A nanobody against the HigB toxin

A glutamate on one strand of the toxin HigB was the landmark of this site: in the starting model, a whole loop of the nanobody gathered around it. The target was HigB from Actinomycetes, possibly just one domain of it, and the binder was a 117-residue VHH. All the structures here were modelled, and every verdict on binding was a prediction drawn from those models, with nothing measured.

The target sequence was: MQIEYGDEDLRRLAEDRDITSLRWERAVIAAYRKKLQIVDGAMDMRDLRAMRSVGLERIDTGSAENCYSIRLNEGYRLAFALRLEDADLVVVVLELVDVSVKGGVR

The starting nanobody was: QVQLQESGGGLVQPGGSLRLSCAASGFTFSLYSMRWYRQAPGEEREFVAFIGAIGGNTNYADSVKGRFTISRDNGKNTLYLQMNSLKPEDTAVYFCVAPGSPSGGSWGQGTQVTVSS

Backbone model:
């Protein structure tokens, strides 16, 4: 699937393997890059849904967008929107969501 | 095409509160992270607060932590900044910013906040 970004830091991290960020630990960044490779190689959402380790979930964002999340690690999920653009499925990367128990950084 | 319109600024006493709003149009608001910046006269623009596209993450400048709260309503295409315990140092023009490349995002016109007795 094609990948677009709603966040410049997430775009930069995806496009340059040498870039780091203080917003997330290295392990989270590595998991994000790895899961993006899986999303990039998937033909459609059916491929992602078949991968139980991905932990695909639909999320309600209060908007009309079709939003989902997938597991990065124990503490983070990758949130994205799915759109159709000229018959192509496009994943728009939205956010890395901290889902750890209270006491996670906010 | 992108339009950002801030409102809710004004004159307030120290210790007071204001709520800023930013109405967004011309793009799909719910797909983008958003920021508030501020600029005092003769100073550079300063980061204030960040919120992720779905509101799962927020981040604040140290100078406003615990006093300011960023939020968004994706159903109304609106970004908010609740400012409590205002200080004279918070006096500035406040801008909402959508992400963009390369030199920064689309910026609103700004709303003036003045904290003075």
């Amino acid at each position: 699937m094609q990948i677009e970004y709603g966040d410049e830091d997430l775009r930069r991290l995806a496009e340059d393997r040498d870039i780091t960020s203080l917003r997330w630990e290295r392990a989270v960044i590595a998991a994000y890059r790895k899961k993006l490779q899986i999303v990039d190689g998937a033909m459609d959402m059916r491929d992602l849904r078949a991968m139980r380790s991905v932990g695909l979930e639909r999320i309600d964002t209060g908007s009309a967008e079709n939003c989902y999340s997938i597991r990065l690690n124990e503490g983070y999920r990758l949130a994205f929107a799915l759109r159709l653009e000229d018959a192509d499925l496009v994943v728009v990367v939205l956010e890395l969501v901290d889902v750890s128990v209270k006491g996670g950084v906010r | 095409q992108v339009q950002l319109q801030e409102s809710g600024g004004g004159l307030v006493q120290p210790g007071g509160s204001l709520r800023l709003s930013c109405a967004a149009s011309g793009f799909t608001f719910s797909l983008y992270s958003m920021r508030w910046y501020r600029q005092a006269p003769g100073e550079e623009r300063e980061f204030v607060a960040f919120i992720g596209a779905i509101g799962g993450n927020t981040n604040y400048a140290d100078s406003v932590k615990g006093r300011f709260t960023i939020s968004r309503d994706n159903g109304k295409n609106t970004l908010y900044l609740q400012m409590n315990s205002l200080k004279p140092e918070d006096t500035a023009v406040y801008f909402c910013v959508a992400p963009g490349s390369p030199s920064g995002g689309s910026w609103g016109q700004g709303t003036q906040v003045t904290v003075s007795s």

Residues are numbered sequentially along each chain, without an antibody numbering scheme. The landmark was target Glu95, hydrogen-bonded by the backbone of binder CDR2 from Ala53 to Asn57 and by the Asn57 side chain. In CDR1, binder Leu31 rested against target Glu65, Arg83, Val92 and Leu94, while binder Ser33 paired backbone to backbone with target Gly6. Each mutant was built on, and compared with, the best design so far, which we call the reference.

Mutant 1. We begin with Thr28→Glu and Ala53→Lys, which together made predicted binding much weaker. Binder Thr28 had touched target Glu65, and Ala53 had lain against target Leu94 while bonding through its backbone to Glu95. The mutant could not be placed reliably. Like charges near Glu65, or a long charged chain beside Leu94, might have been responsible, but the two changes were not separated.

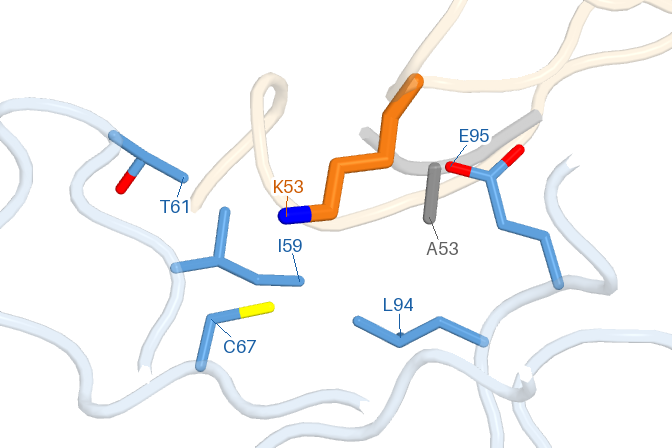
Ala53→Lys is shown near target Leu94 and Glu95, with the old side chain gray, the new one orange and target residues blue. Throughout, dashed lines are the polar contacts of just the one model drawn; the text follows the consensus of the predictions, so the two can differ.

Mutant 2. Gly55→Lys also left predicted binding much weaker. This CDR2 glycine had made a backbone hydrogen bond to target Glu95, and without it no dependable pose emerged. A lysine looked like a natural partner for a glutamate, but any attraction was probably outweighed by the trouble of fitting it into the loop.

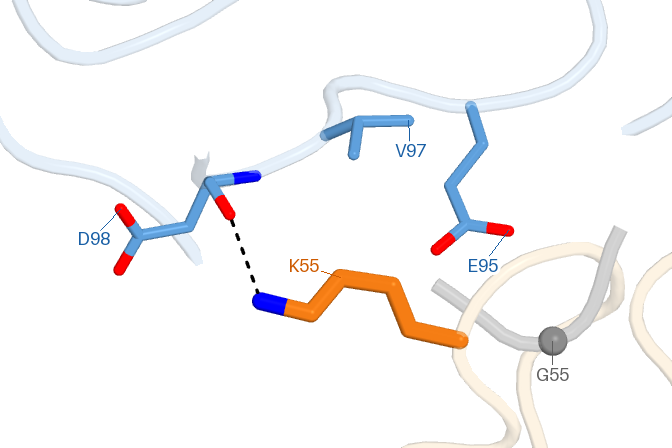
Gly55→Lys is shown with target Glu95, Val97 and Asp98.

Mutant 3. With Gly55→Ala, predicted binding was weaker. Just a methyl group had been added at a position bonded to target Glu95, yet the pose again became uncertain. Glycine adopts backbone angles that are costly for other residues, and alanine may have strained the loop while offering nothing in return.

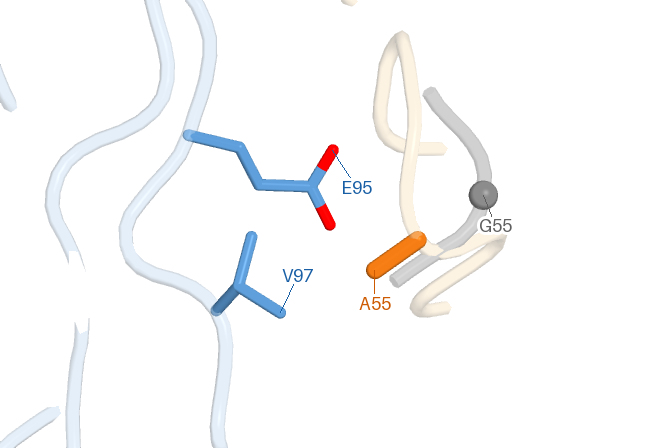
Gly55→Ala is shown beside target Glu95 and Val97.

Mutant 4. Next door, Ile54→Leu left predicted binding about the same. The isoleucine had touched target Thr61 and Glu95; the leucine traded Thr61 for Leu94 and kept the backbone bond to Glu95. Binder Gly56 lost its bond to that glutamate, and Asn57 no longer nestled against it. The rearrangements seemed to balance, and the reference kept its isoleucine.

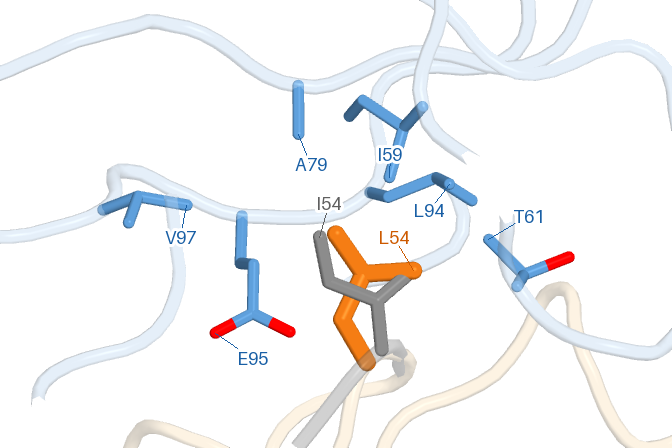
Ile54→Leu is shown among target Thr61, Leu94 and Glu95.

Mutant 5. Pairing Ser33→Asp with Ala53→Trp gave much weaker predicted binding. The original residues had held target Gly6 and the Leu94–Glu95 stretch, respectively, and the mutant had no trustworthy pose. The aspartate may have been repelled by target Asp7, or the tryptophan may have been too large for the space beside Leu94. Either could have been enough.

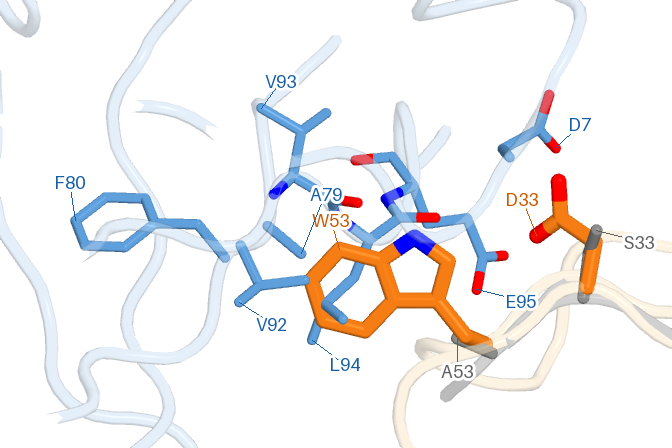
Ser33→Asp and Ala53→Trp are overlaid on the earlier design's pose, near target Asp7, Val92, Leu94 and Glu95.

Mutant 6. For Gly55→Ser, predicted binding was essentially unchanged. The serine kept the backbone bond to target Glu95 and added another from its hydroxyl, perhaps supplying the compensation that alanine lacked. The pose also shifted: binder Thr28 hydrogen-bonded to target Glu65, and binder Leu31 left target Arg83, Val92 and Leu94 for Thr61 and Cys67. With no net gain, glycine stayed.

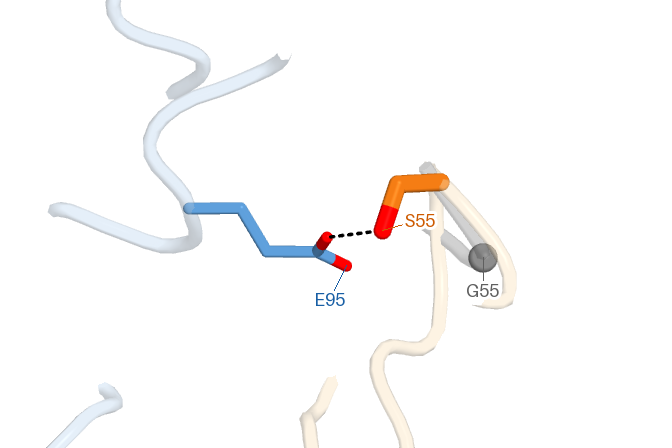
Gly55→Ser is shown next to target Glu95.

Mutant 7. In CDR3, Pro99→Asp made predicted binding much stronger. The proline had only grazed target Gly6, whereas the aspartate settled against target Glu8 and hydrogen-bonded to its backbone. Binder Ser33 also gained contact and a hydrogen bond with target Asp7. The new carboxylate lay close to that same Asp7, so charge alone would have argued against it. A well-placed bond to the backbone apparently mattered more, and this mutant became the reference.

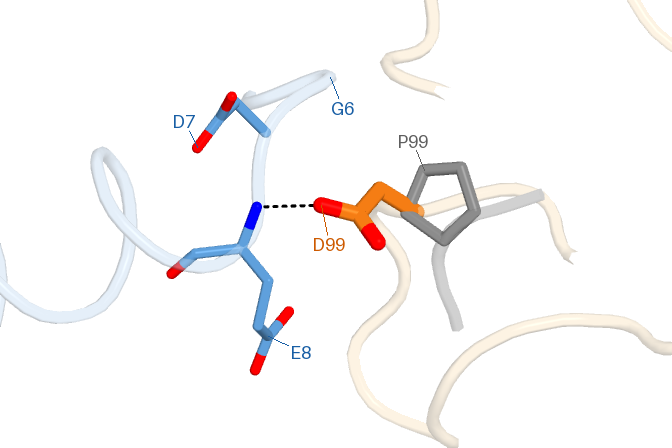
Pro99→Asp is shown with target Gly6, Asp7 and Glu8.

Mutant 8. Back in CDR1, Leu31→Phe made little difference to predicted binding. The ring retained the leucine's contacts with target Glu65, Arg83, Val92 and Leu94, and also reached Ala81. The patch had room for an aromatic group, but leucine seemed to cover it well enough and was kept.

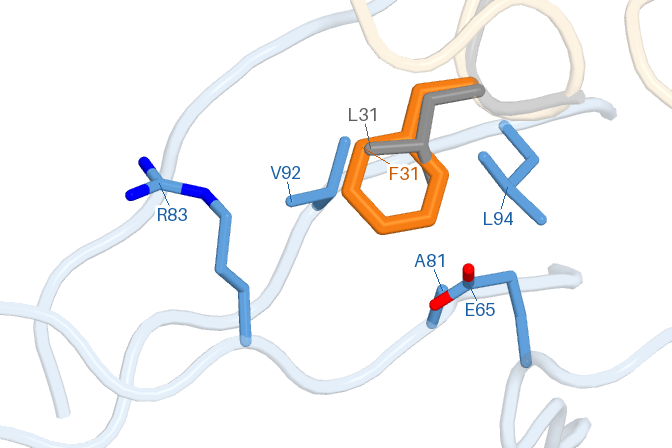
Leu31→Phe is shown against target Glu65, Ala81, Arg83, Val92 and Leu94.

Mutant 9. At the same position, Leu31→Ala led to much weaker predicted binding. Alanine merely brushed the surface that leucine had covered. New contacts elsewhere, from binder Ser30 to target Ser63 and from binder Ile54 to target Val97, did not make up the loss. Position 31 appeared to need enough nonpolar bulk to bury target Val92 and Leu94.

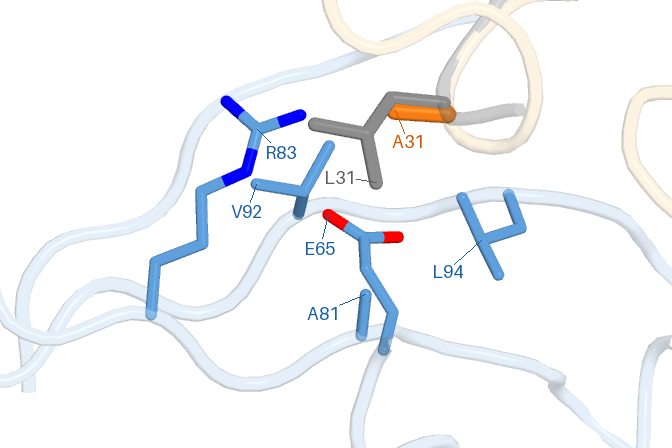
Leu31→Ala is shown facing target Glu65, Arg83, Val92 and Leu94.

Mutant 10. Ser101→Gly left predicted binding much as it was. Neither residue at this CDR3 position made a lasting contact with the target, so there was presumably little to lose or gain. The serine remained.

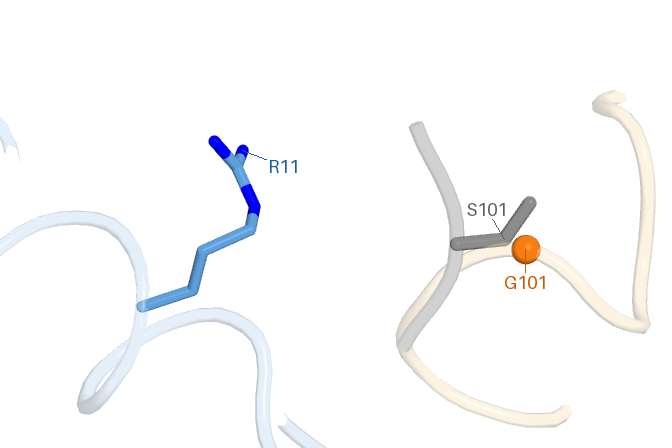
Ser101→Gly is shown with target Arg11.

Mutant 11. With Gly56→Tyr in CDR2, predicted binding grew stronger. The tyrosine preserved the glycine's backbone bond to target Glu95, lay against target Val97 and Gly104, and hydrogen-bonded to the Gly104 backbone. Binder Asn57 lost its close packing with Glu95, but the newly covered surface probably outweighed that. Unlike the substitutions at position 55, this one improved on glycine, and it entered the reference.

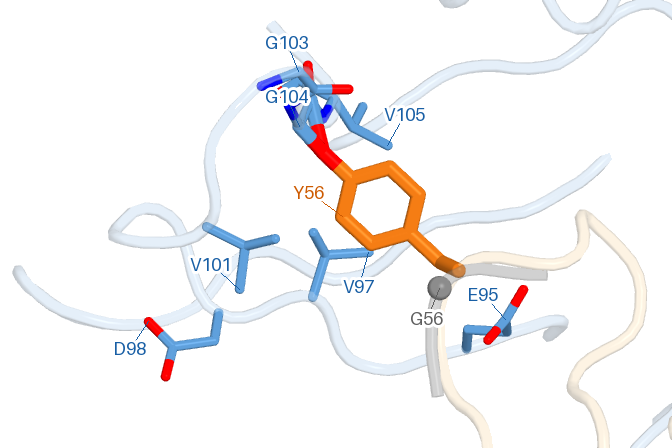
Gly56→Tyr is shown with target Glu95, Val97 and Gly104.

Mutant 12. Tyr32→Phe had no clear effect on predicted binding. Both CDR1 rings lay against target Gly6, which suggested that the hydroxyl contributed little. The tyrosine was retained.

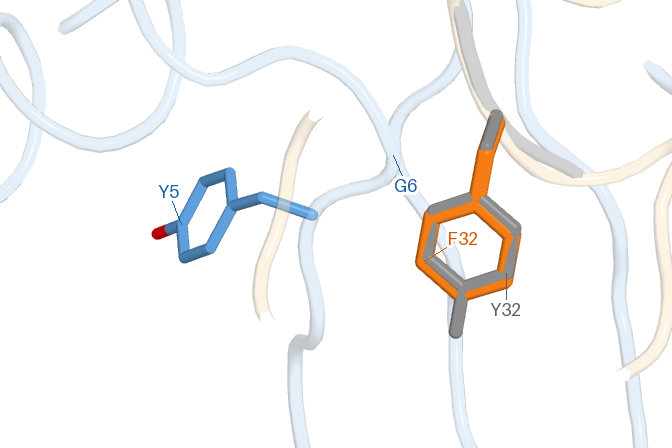
Tyr32→Phe is shown beside target Tyr5 and Gly6.

Mutant 13. The combination of Ser33→Leu and Ile54→Leu gave stronger predicted binding. Binder Leu33 gave up the serine's hydrogen bond to target Asp7 but still touched it, and it kept the backbone pairing with Gly6. Binder Leu54 moved from target Thr61 to Leu94, with its backbone still bonded to Glu95. Binder Tyr56 now leaned on Glu95 too, and binder Gly100 gained a backbone bond to target Glu8. Ile54→Leu alone had been neutral, which hinted at a role for Leu33, but that was in an earlier design, so the credit stayed with the pair. Both were carried forward.

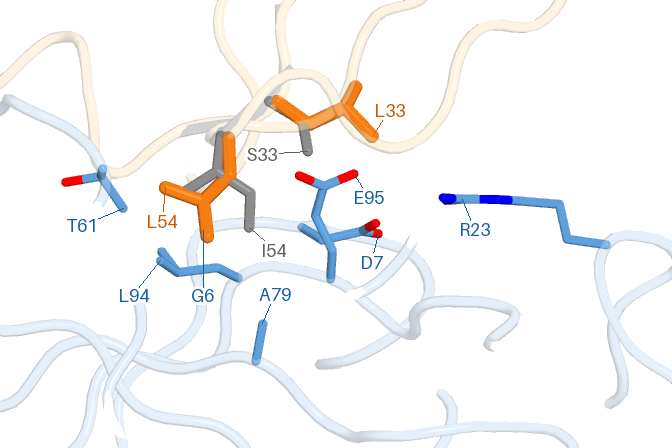
Ser33→Leu and Ile54→Leu are shown with target Gly6, Asp7, Leu94 and Glu95.

Mutant 14. After Gly55→Tyr, predicted binding was much weaker. The ring reached target Val97 and Val105, but position 55 lost its backbone bond to Glu95. Binder Tyr56 also let go of Glu95, and binder Ala53 came off target Leu94. Fresh hydrogen bonds between binder Ser101 and target Tyr5 did not compensate. A bulky side chain here seemed to pry CDR2 from its seat.

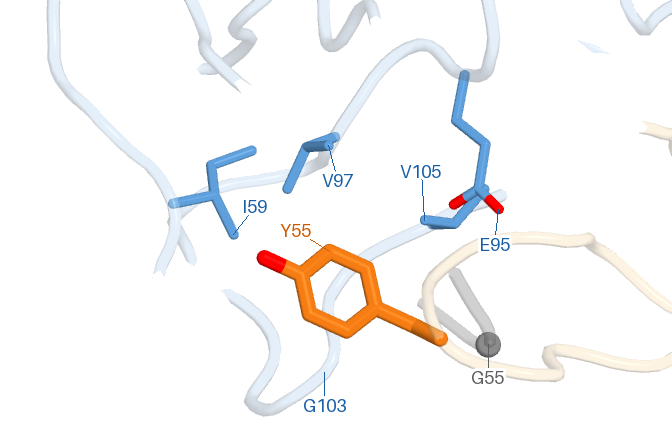
Gly55→Tyr is shown near target Glu95, Val97 and Val105.

Mutant 15. Leu31→Tyr kept predicted binding roughly level. The tyrosine covered target Arg83, Val92 and Leu94 and exchanged Glu65 for Ala81, while binder Gly100 lost its bond to target Glu8. As with phenylalanine, a large side chain was accepted without benefit, and leucine stayed.

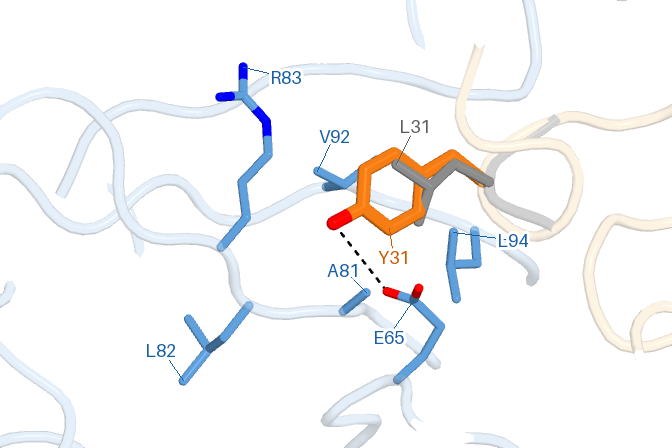
Leu31→Tyr is shown against target Ala81, Arg83, Val92 and Leu94.

Mutant 16. Together, Ala53→Gly and Tyr56→Gln made predicted binding much weaker. Position 53 lost its contact with target Leu94 and only skimmed Glu95. The glutamine retained the tyrosine's contacts with target Glu95 and Val97, and even hydrogen-bonded to target Lys102. The missing methyl, a floppier loop or the loss of the broad ring could each have mattered; the contacts did not fully explain so large a drop.

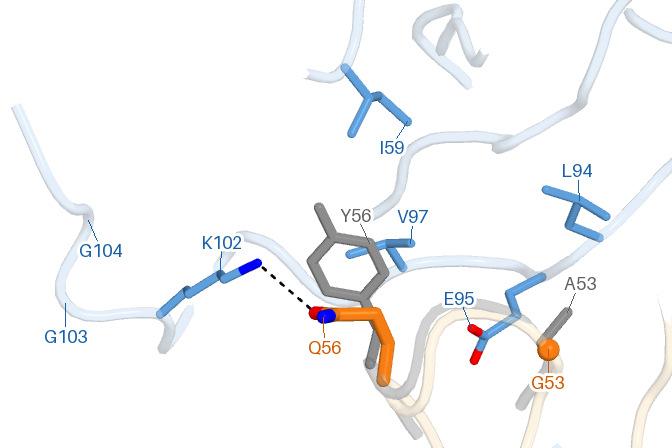
Ala53→Gly and Tyr56→Gln are shown with target Leu94, Glu95, Val97 and Lys102.

Mutant 17. Leu33→Ile with Asp99→Glu produced much weaker predicted binding. The isoleucine still touched target Asp7 but lost the backbone pairing with Gly6. The glutamate hardly reached Gly6 and kept none of the aspartate's contacts with Asp7 and Glu8. Binder Gly100 lost its bond to Glu8, and binder Arg35 lost a salt bridge it had acquired with target Asp9. Branching near the backbone, a longer acid, or both may have upset a close fit.

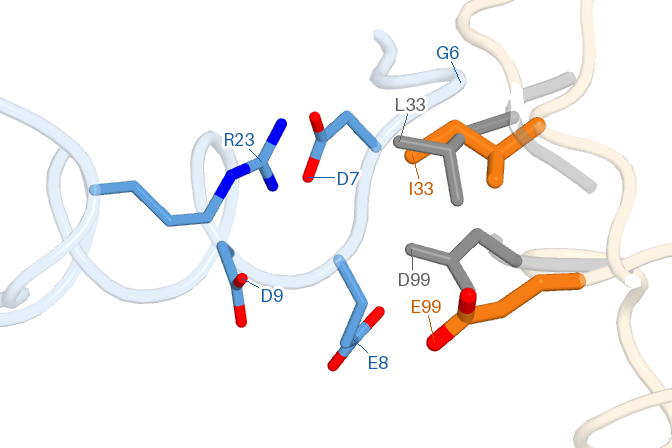
Leu33→Ile and Asp99→Glu are shown with target Gly6, Asp7, Glu8 and Asp9.

The best design overall was mutant 13, carrying Ser33→Leu, Ile54→Leu, Gly56→Tyr and Pro99→Asp. Its interface was modelled with confidence, and its predicted binding was much stronger than at the start.

Its sequence was: QVQLQESGGGLVQPGGSLRLSCAASGFTFSLYLMRWYRQAPGEEREFVAFIGALGYNTNYADSVKGRFTISRDNGKNTLYLQMNSLKPEDTAVYFCVADGSPSGGSWGQGTQVTVSS

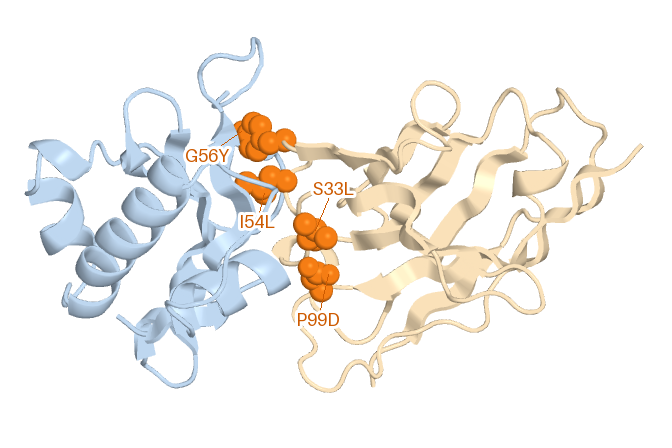
The whole final complex is shown with the target pale blue, the binder pale orange and the side chains that differ from the start as orange spheres.

So what did this target want? Around target Glu95, the predictions favored a CDR2 that offered its backbone for hydrogen bonding, helped by the side chain of binder Asn57. That loop did best with alanine at 53, leucine or isoleucine at 54, glycine at 55, where serine was the only tolerated substitute, and tyrosine at 56 to cover target Val97. Over target Val92 and Leu94, binder position 31 needed a sizeable, largely nonpolar side chain, with leucine, phenylalanine and tyrosine about equal.

Along target Gly6 to Asp9, the predictions favored an aspartate at binder 99 bonded to the Glu8 backbone, despite the acidic surroundings. It was accompanied by a ring at 32, leucine at 33 with its backbone paired to Gly6, and Arg35 facing Asp9. They argued against shrinking position 31 and against alanine or long, bulky side chains at 55. They also urged caution in replacing Ala53 or making even conservative swaps at 33 and 99, although those warnings came only from paired changes.